Mutating a nanobody against a DUF2849 domain-containing protein

The target was a DUF2849 domain-containing protein from a Deltaproteobacteria bacterium.

Target sequence: MPPATHWVVTASFTDDGSNAYRRADGTWSRALAEAGLLTEEATGKVHAAQAVADEQRLISDPYVIEVHASDSKVEALSARERIRATGPTVPIRRPDSGLRR

Starting nanobody, numbered sequentially along the chain: QVQLVESGGGSVQAGGSLRLSCAASGNIDSIYVMGWFRQAPGKEREGVAALSWKTGSPYYADSVKGRFTVSLDNAKNTVYLQMNSLKPEDTALYYCAAFVSRKSGGGSYYIIDPYWGQGTQVTVSA

The two are predicted to dock like this:
């Protein structure tokens, strides 16, 4: 099939700020290649909003990005999102907020 | 392949209530999200309410929060939309949608396909 525009719900994991991409089963991956590909932008916004309602403890700031899917690749269209998907995004580890017990 | 059968639309005066139903059949085990969209004449289709098939967690558009409730009957594979305190602005063609995952690209990735019902008209008169 020829490449076609699709949409992906992306977010940040709340524990370490790393990149999250929503799989087709509703779970989250650090790899864009594992993302579920939506066929309409408007429905992607509903899926992103539903994720806020359901999964605030796991992820934060969900939004929709445009991707192109070809035979073996999924690539984000914007340069910012392409860099985000392919580069390391591991944040500096923070002290445990549970000190003083 | 998923088939959706909608029912429950109709005409009501403002302040009234309606309950929409959407029965799903076919390959329903692959449904990921199911919900309701609406389209008024001259407007873009918008999401109204949806829920996760696995968890039942709901989403509502801001314009309907507190008035509409989406729910799932697992035994009947049916999603409901209870619409209370209806306003003329709620007048629209209401569509049930199911979002189903499938593998594509020779197994390399998953596509989430929408399946749509035929729509049921809701008309709210002042």
């Amino acid at each position: 099939m020829p490449p076609a525009t699709h949409w992906v719900v992306t977010a940040s994991f709340t524990d370490d700020g790393s990149n999250a991409y929503r799989r087709a089963d509703g779970t989250w991956s650090r790899a864009l290649a594992e993302a579920g590909l939506l066929t309409e932008e408007a429905t992607g916004k509903v899926h992103a909003a539903q994720a806020v309602a359901d999964e605030q403890r796991l992820i934060s700031d969900p939004y929709v990005i445009e991707v192109h899917a070809s035979d073996s690749k999924v690539e984000a269209l914007s340069a910012r999102e392409r860099i985000r998907a392919t580069g390391p995004t591991v944040p500096i580890r923070r002290p445990d907020s549970g000190l003083r017990r | 392949q998923v088939q959706l059968v909608e029912s429950g639309g109709g005409s009501v005066q403002a302040g009234g209530s309606l309950r929409l139903s959407c029965a799903a059949s076919g390959n329903i085990d692959s449904i990921y999200v199911m919900g309701w969209f609406r389209q008024a004449p001259g407007k873009e289709r918008e999401g109204v309410a949806a829920l996760s098939w696995k968890t039942g967690s709901p989403y509502y558009a801001d314009s309907v929060k507190g008035r509409f409730t989406v729910s799932l009957d697992n035994a009947k594979n049916t999603v409901y939309l209870q619409m209370n305190s209806l306003k003329p602005e709620d007048t629209a063609l209401y569509y049930c949608a199911a979002f189903v995952s499938r593998k594509s690209g020779g197994g390399s990735y998953y596509i989430i396909d929408p399946y749509w019902g035929q729509g049921t008209q809701v008309t709210v008169s002042a």

All structures were computed, so every effect on binding described here is a prediction, not a measurement.

Mutant 1. Arg102→Leu, in CDR3, ranked far higher than the starting nanobody. The arginine had made no stable contact, whereas the leucine lay against the target's Ala24 and formed backbone-to-backbone hydrogen bonds with Ala24 and Asp25. Contacts also rearranged around the nanobody's Tyr32, which lost its hydrogen bond to target Arg22. A nonpolar side chain probably suited the small alanine and helped the two backbones pair. This mutant became the template.

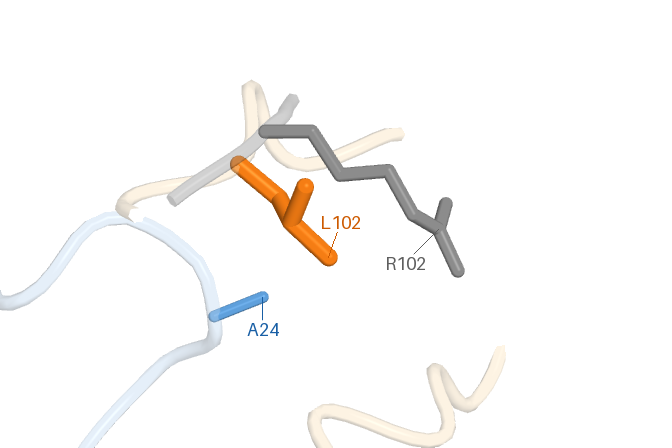
Arg102→Leu beside target Ala24, with the old binder laid onto the new pose, the old side chain in gray, the new one in orange and the target in blue. Dashes in these pictures mark polar contacts in a single prediction; the description keeps to bonds found in a majority of the models.

Mutant 2. Ser57→Phe + Ser101→Asn was predicted to be deleterious. In CDR2, Ser57 had only grazed the target's Ala53 and Asp54, and the phenylalanine settled against Ala53. In CDR3, the asparagine hydrogen-bonded to target Arg22 and touched Asp25, but lacked the serine's bond to the Asp25 backbone. That loss, or the packing given up by the nanobody's Thr55 and Tyr59, may have outweighed the gains. Neither mutation was kept.

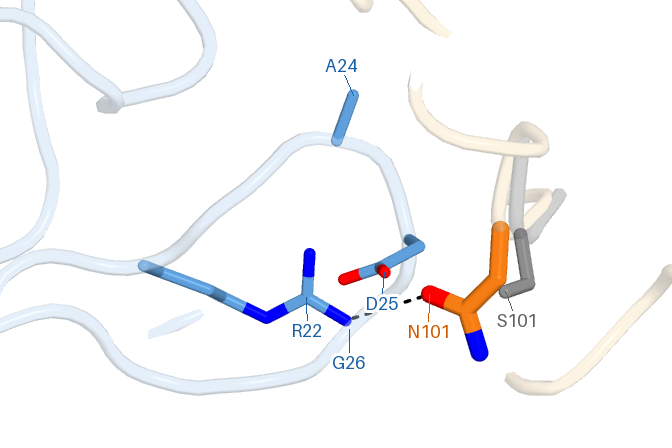
Ser101→Asn with target Arg22, Ala24, Asp25 and Gly26.

Mutant 3. Thr55→Ser + Ile112→Val was predicted to be neutral. The serine in CDR2 retained the hydrogen bond to target Asp54. The valine in CDR3 still touched the target's Ala24, Gly36, Leu37 and Leu38 and paired with the Leu37 backbone. Each side chain was one carbon smaller but apparently did much the same job, and the template stayed as it was.

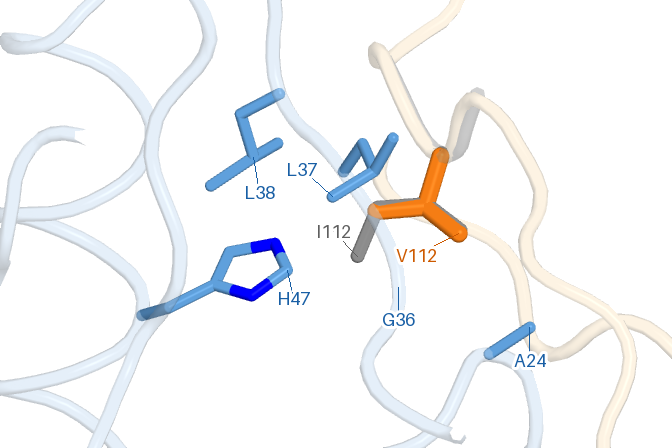
Ile112→Val among target Ala24, Gly36, Leu37, Leu38 and His47.

Mutant 4. With Tyr32→Pro, in CDR1, the modelled interface deteriorated sharply. The tyrosine had hydrogen-bonded to the target's His47 and rested against Gln50. The mutant could not be placed reliably on the target, so its contacts were unknown. Proline lacks the tyrosine's reach and hydroxyl and may also have distorted the loop. It was discarded.

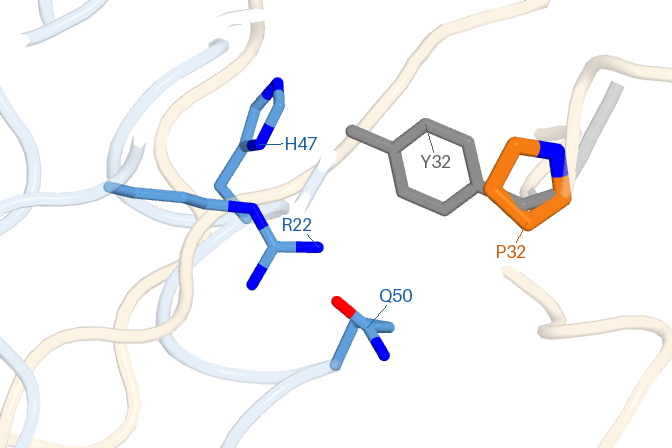
Tyr32→Pro laid onto the earlier design's pose, near target Arg22, His47 and Gln50.

Mutant 5. Asp113→Gln, in CDR3, made the modelled interaction much weaker. The aspartate had sat against target Thr39, hydrogen-bonding to both its backbone and its side chain, while the glutamine found no lasting contact. A short carboxylate seemed well matched to these closely spaced donors, and a longer, neutral amide did not. The template kept Asp113.

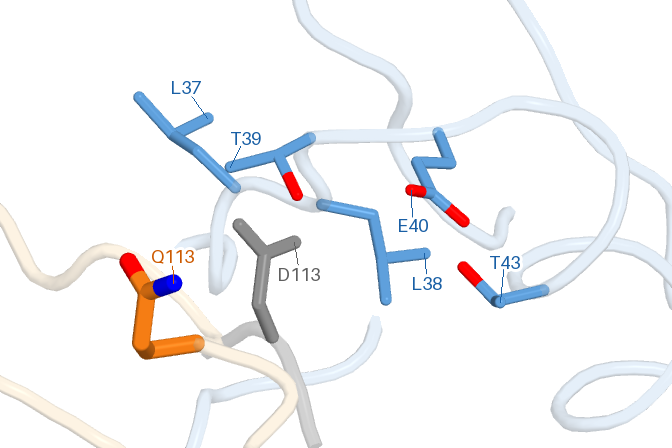
Asp113→Gln beside target Leu37, Leu38, Thr39, Glu40 and Thr43.

Mutant 6. Ile112→Tyr, in CDR3, improved the modelled interface. The tyrosine preserved the isoleucine's contacts, including the backbone pairing with target Leu37, and also reached the target's Arg22 and His47. Its broad ring probably filled the space between the target's loops and helix more fully, outweighing a few losses elsewhere, such as the backbone bond from Leu102 to target Ala24. Tyr112 joined Leu102 in the template.

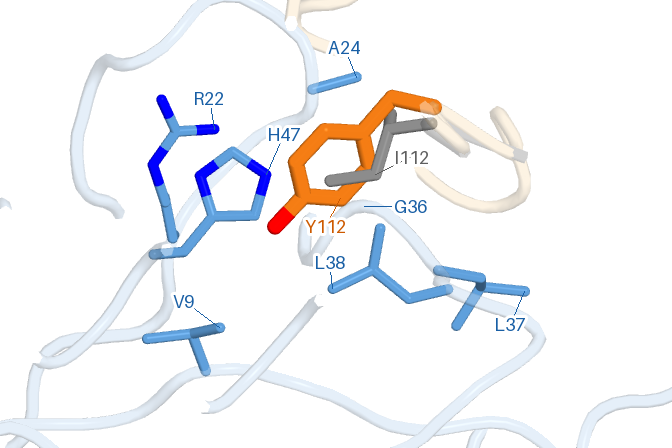
Ile112→Tyr among target Val9, Arg22, Ala24, Gly36, Leu37, Leu38 and His47.

Mutant 7. Tyr112→Arg ranked lower than the template. The arginine held none of the tyrosine's contacts steadily, and the pose shifted. The nanobody's Tyr109 replaced Tyr110 as a backbone partner of target Leu37, and Asp113 lost its bond to the backbone of target Thr39. A positive charge was probably unwelcome in a largely nonpolar site bordered by the target's own Arg22. Tyr112 stayed.

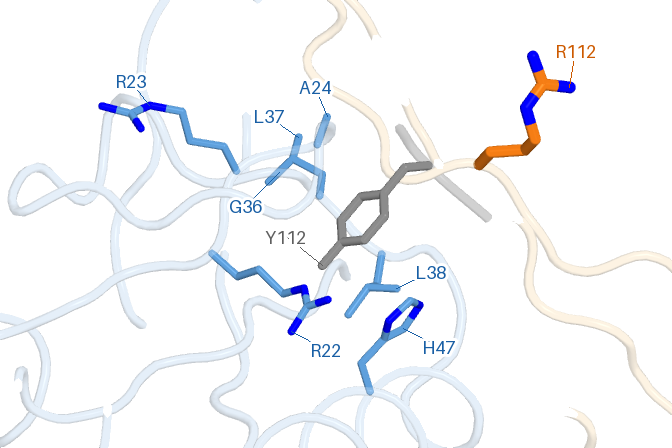
Tyr112→Arg with target Arg22, Ala24, Leu37, Leu38 and His47.

Mutant 8. Tyr110→Leu + Pro114→Ala, both in CDR3, was expected to hurt binding. The leucine kept the backbone pairing with target Leu37, added another with Ala35 and touched Ala24. The alanine, however, lost the proline's contact with target Thr43, and the nanobody's Phe99 came away from target Val46. Losing the proline's packing or rigidity was a plausible cause, although the two mutations were not separated. Both were dropped.

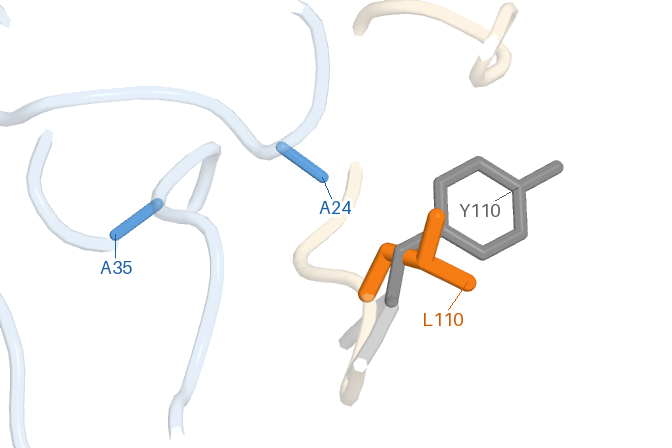
Tyr110→Leu near target Ala24 and Ala35.

Mutant 9. With Tyr112→Lys, the modelled interaction got weaker. Like arginine, lysine failed to settle into the tyrosine's site. The pose again shifted, with Tyr109 taking over from Tyr110 against target Leu37 and Asp113 losing part of its hold on target Thr39. The same response to two cations supported the inference that this site disfavored positive charge. The template was unchanged.

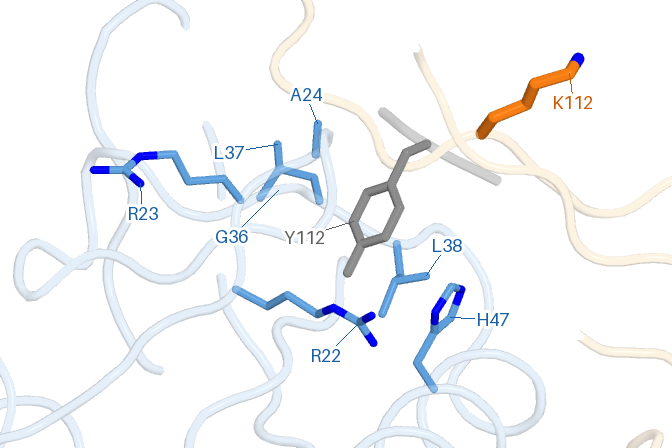
Tyr112→Lys with target Arg22, Ala24, Leu37, Leu38 and His47.

Mutant 10. Gly106→Gln + Pro114→Ser, both in CDR3, ranked far lower. The glycine had only brushed target Arg23 and the proline had rested on target Thr43, but neither replacement made a stable contact. The neighboring Asp113 also lost its hydrogen bonds to target Thr39. Pro114 may have helped hold this stretch in shape, though removing a flexible glycine could also have mattered. The pair was not carried forward.

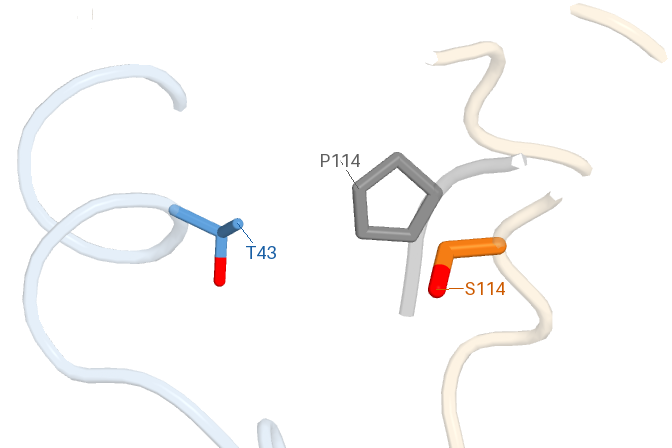
Pro114→Ser beside target Thr43.

Mutant 11. Ser57→Asp + Asp113→Asn was predicted to be strongly deleterious. Asn113 still hydrogen-bonded to target Thr39, but lost the packing and the bond to its backbone. Asp57, in CDR2, made no steady contact and put a negative charge where the serine had skimmed target Asp54. Repulsion there may have contributed, while the losses at 113 agreed with the preference for aspartate seen in mutant 5. Neither mutation was adopted.

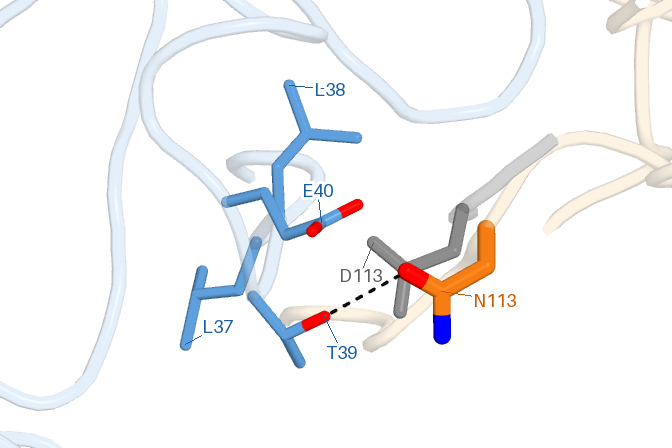
Asp113→Asn beside target Leu37, Leu38, Thr39 and Glu40.

Mutant 12. Pro58→Phe + Tyr110→Arg was predicted to be beneficial. In CDR2, the proline had scarcely reached target Gln50, whereas the phenylalanine covered Val46, Ala49 and Gln50 on the target's helix. The adjacent Tyr59 also regained contact with target Val46. In CDR3, Arg110 simply maintained the backbone pairing with target Leu37. The added nonpolar packing was the more visible explanation, but neither mutation was tested alone. Both entered the template.

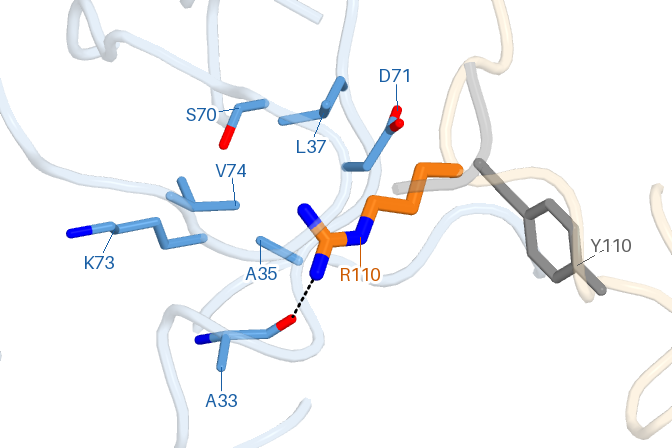
Tyr110→Arg among target Ala33, Ala35, Leu37, Ser70, Asp71, Lys73 and Val74.

Mutant 13. Phe99→Gly + Ser104→Thr, both in CDR3, ranked far below the new template. Phe99 had lain across the target's Thr43, Val46 and His47, and Ser104 had hydrogen-bonded to target Asp25. No trustworthy pose emerged for the mutant. Removing an entire aromatic ring seemed likelier to be responsible than adding a methyl group, but no new contacts could confirm this. The pair was discarded.

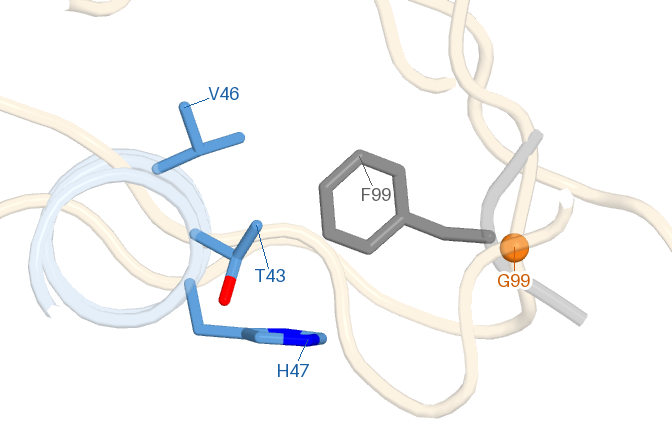
Phe99→Gly laid onto the earlier design's pose, with target Thr43, Val46 and His47.

Mutant 14. Ile111→Val, in CDR3, left the modelled interaction essentially unchanged. The isoleucine had leaned on target His6, while the shorter valine made only glancing contact with the target's His6, Leu37 and Thr39. Close packing on His6 therefore appeared to contribute little. The template retained Ile111.

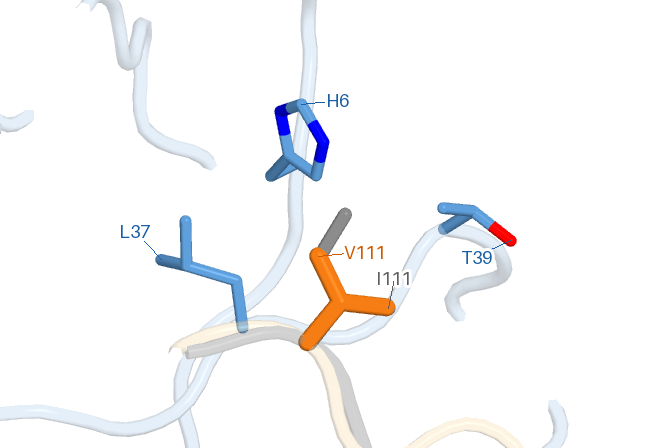
Ile111→Val near target His6, Leu37 and Thr39.

Mutant 15. After Tyr59→Glu + Tyr112→His, the modelled interface deteriorated greatly. In CDR2, the glutamate still touched target Ala49 but lost Val46, and the neighboring Phe58 came off the helix. In CDR3, the histidine kept the loop contacts but no longer reached the target's Arg22 or His47. A charge beside a nonpolar patch and a smaller ring at 112 could each have been costly. Neither was kept.

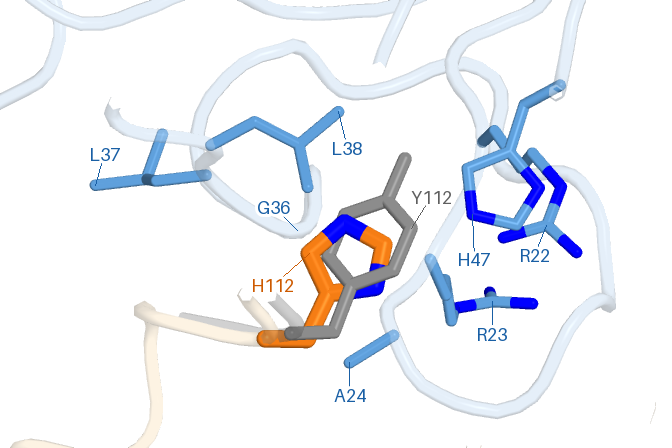
Tyr112→His with target Arg22, Ala24, Leu37, Leu38 and His47.

Mutant 16. Phe58→Thr + Phe99→Val weakened the modelled interaction. Both rings had lain on the target's helix. Thr58, in CDR2, made no stable contact, and Val99, in CDR3, kept target His47 but lost Thr43 and Val46. New hydrogen bonds from the nanobody's Ser52 and Thr55 to target Asp54 did not compensate, suggesting that covering the helix mattered more. Both phenylalanines stayed.

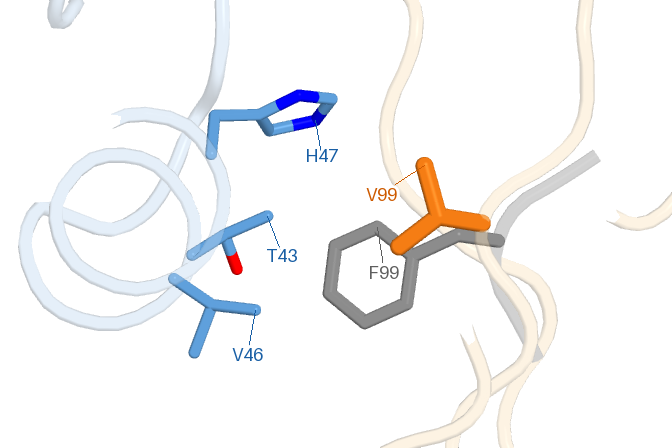
Phe99→Val beside target Thr43, Val46 and His47.

Mutant 17. Phe58→Pro + Tyr112→Ile, which restored two starting residues, ranked far lower. The proline gave up the packing on the target's helix, and the isoleucine fell short of target Arg22 and His47. The nanobody's Ser104 also lost its bond to target Asp25. The result agreed with mutants 6 and 12, although it did not isolate the contribution of Phe58. The template stood.

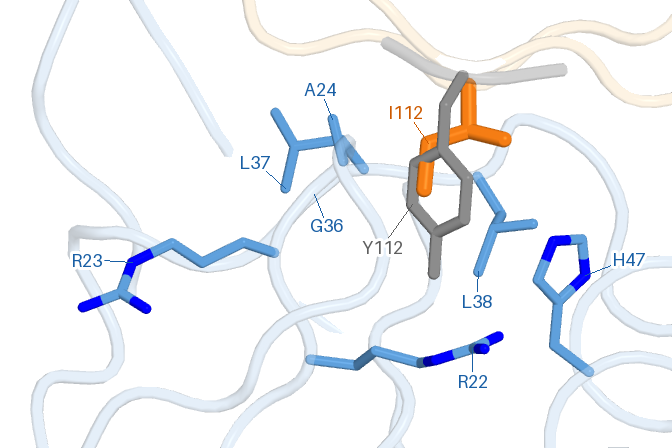
Tyr112→Ile with target Arg22, Ala24, Leu37, Leu38 and His47.

Mutant 18. Tyr112→Met ranked about level with the template. The methionine no longer packed against target Arg22 or Leu37, but it kept the backbone pairing and touched the target's Ala24, Gly36, Leu38 and His47. An aromatic ring thus seemed dispensable if an uncharged side chain could still span the site as far as His47. With no clear gain, Tyr112 was retained.

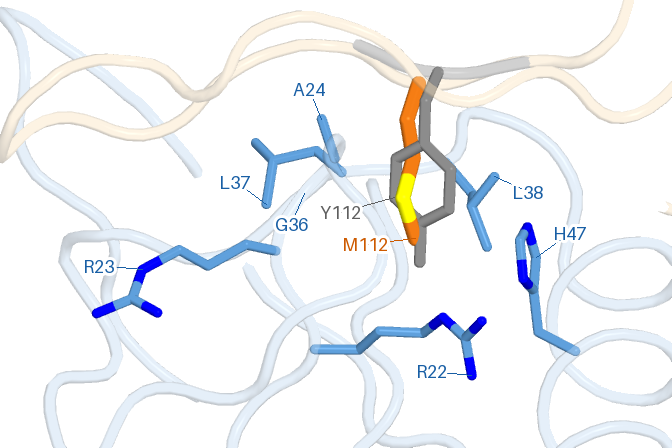
Tyr112→Met with target Arg22, Ala24, Leu37, Leu38 and His47.

Mutant 19. Ser104→Ala + Tyr112→Ser, both in CDR3, was expected to hurt binding severely. The alanine lacked the hydroxyl that had bonded to target Asp25. Ser112 kept the backbone pairing with target Leu37, but its packing shrank to Ala24 alone. The pose shifted, and the nanobody's Phe58 left the helix. An underfilled site at 112 probably contributed, though the lost hydrogen bond may have too. Neither mutation was kept.

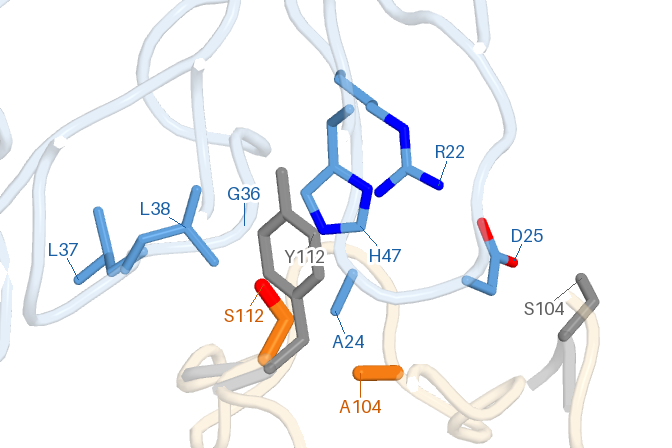
Ser104→Ala + Tyr112→Ser with target Arg22, Ala24, Asp25, Gly36, Leu37, Leu38 and His47.

The best design overall was mutant 12, which carried Pro58→Phe + Arg102→Leu + Tyr110→Arg + Ile112→Tyr. It ranked far higher than the starting nanobody, and its interface was predicted with confidence.

Final sequence: QVQLVESGGGSVQAGGSLRLSCAASGNIDSIYVMGWFRQAPGKEREGVAALSWKTGSFYYADSVKGRFTVSLDNAKNTVYLQMNSLKPEDTALYYCAAFVSLKSGGGSYRIYDPYWGQGTQVTVSA

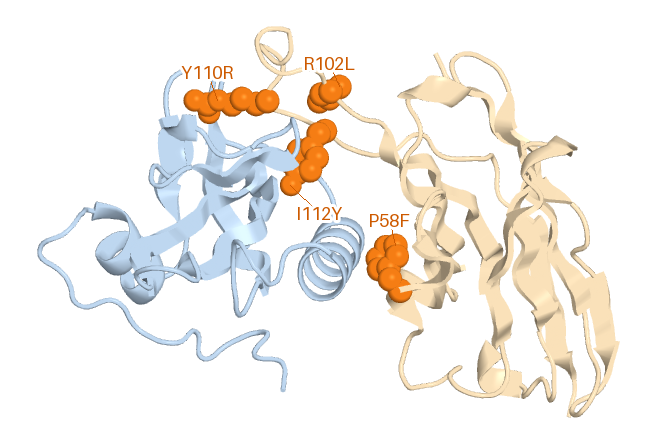
The whole final complex, with the target in pale blue, the binder in pale orange and the side chains that differ from the start as orange spheres.

The predictions favored a binder whose CDR3 paired with the backbone of target Leu37 through positions 110 and 112. At 112 they preferred a large, uncharged side chain that reached target His47, either tyrosine or methionine. They favored aspartate at 113 to hydrogen-bond with target Thr39, and leucine over arginine at 102, although that leucine's contacts were not evident in the final model. Position 111 tolerated a smaller side chain.

On the target's helix, from Thr43 to Gln50, the predictions favored aromatic cover from Phe58, Tyr59 and Phe99, with Pro114 alongside, though this evidence came from paired mutations. The framework's Phe37 and Trp116 added packing and its Arg45 formed a salt bridge with target Glu40, but none of these was varied. The changes to avoid were positive charge at 112, an amide in place of Asp113 and proline at 32. Less certainly, they also included small side chains at 58, 99 or 112, acidic ones at 57 or 59, and the loss of Pro114.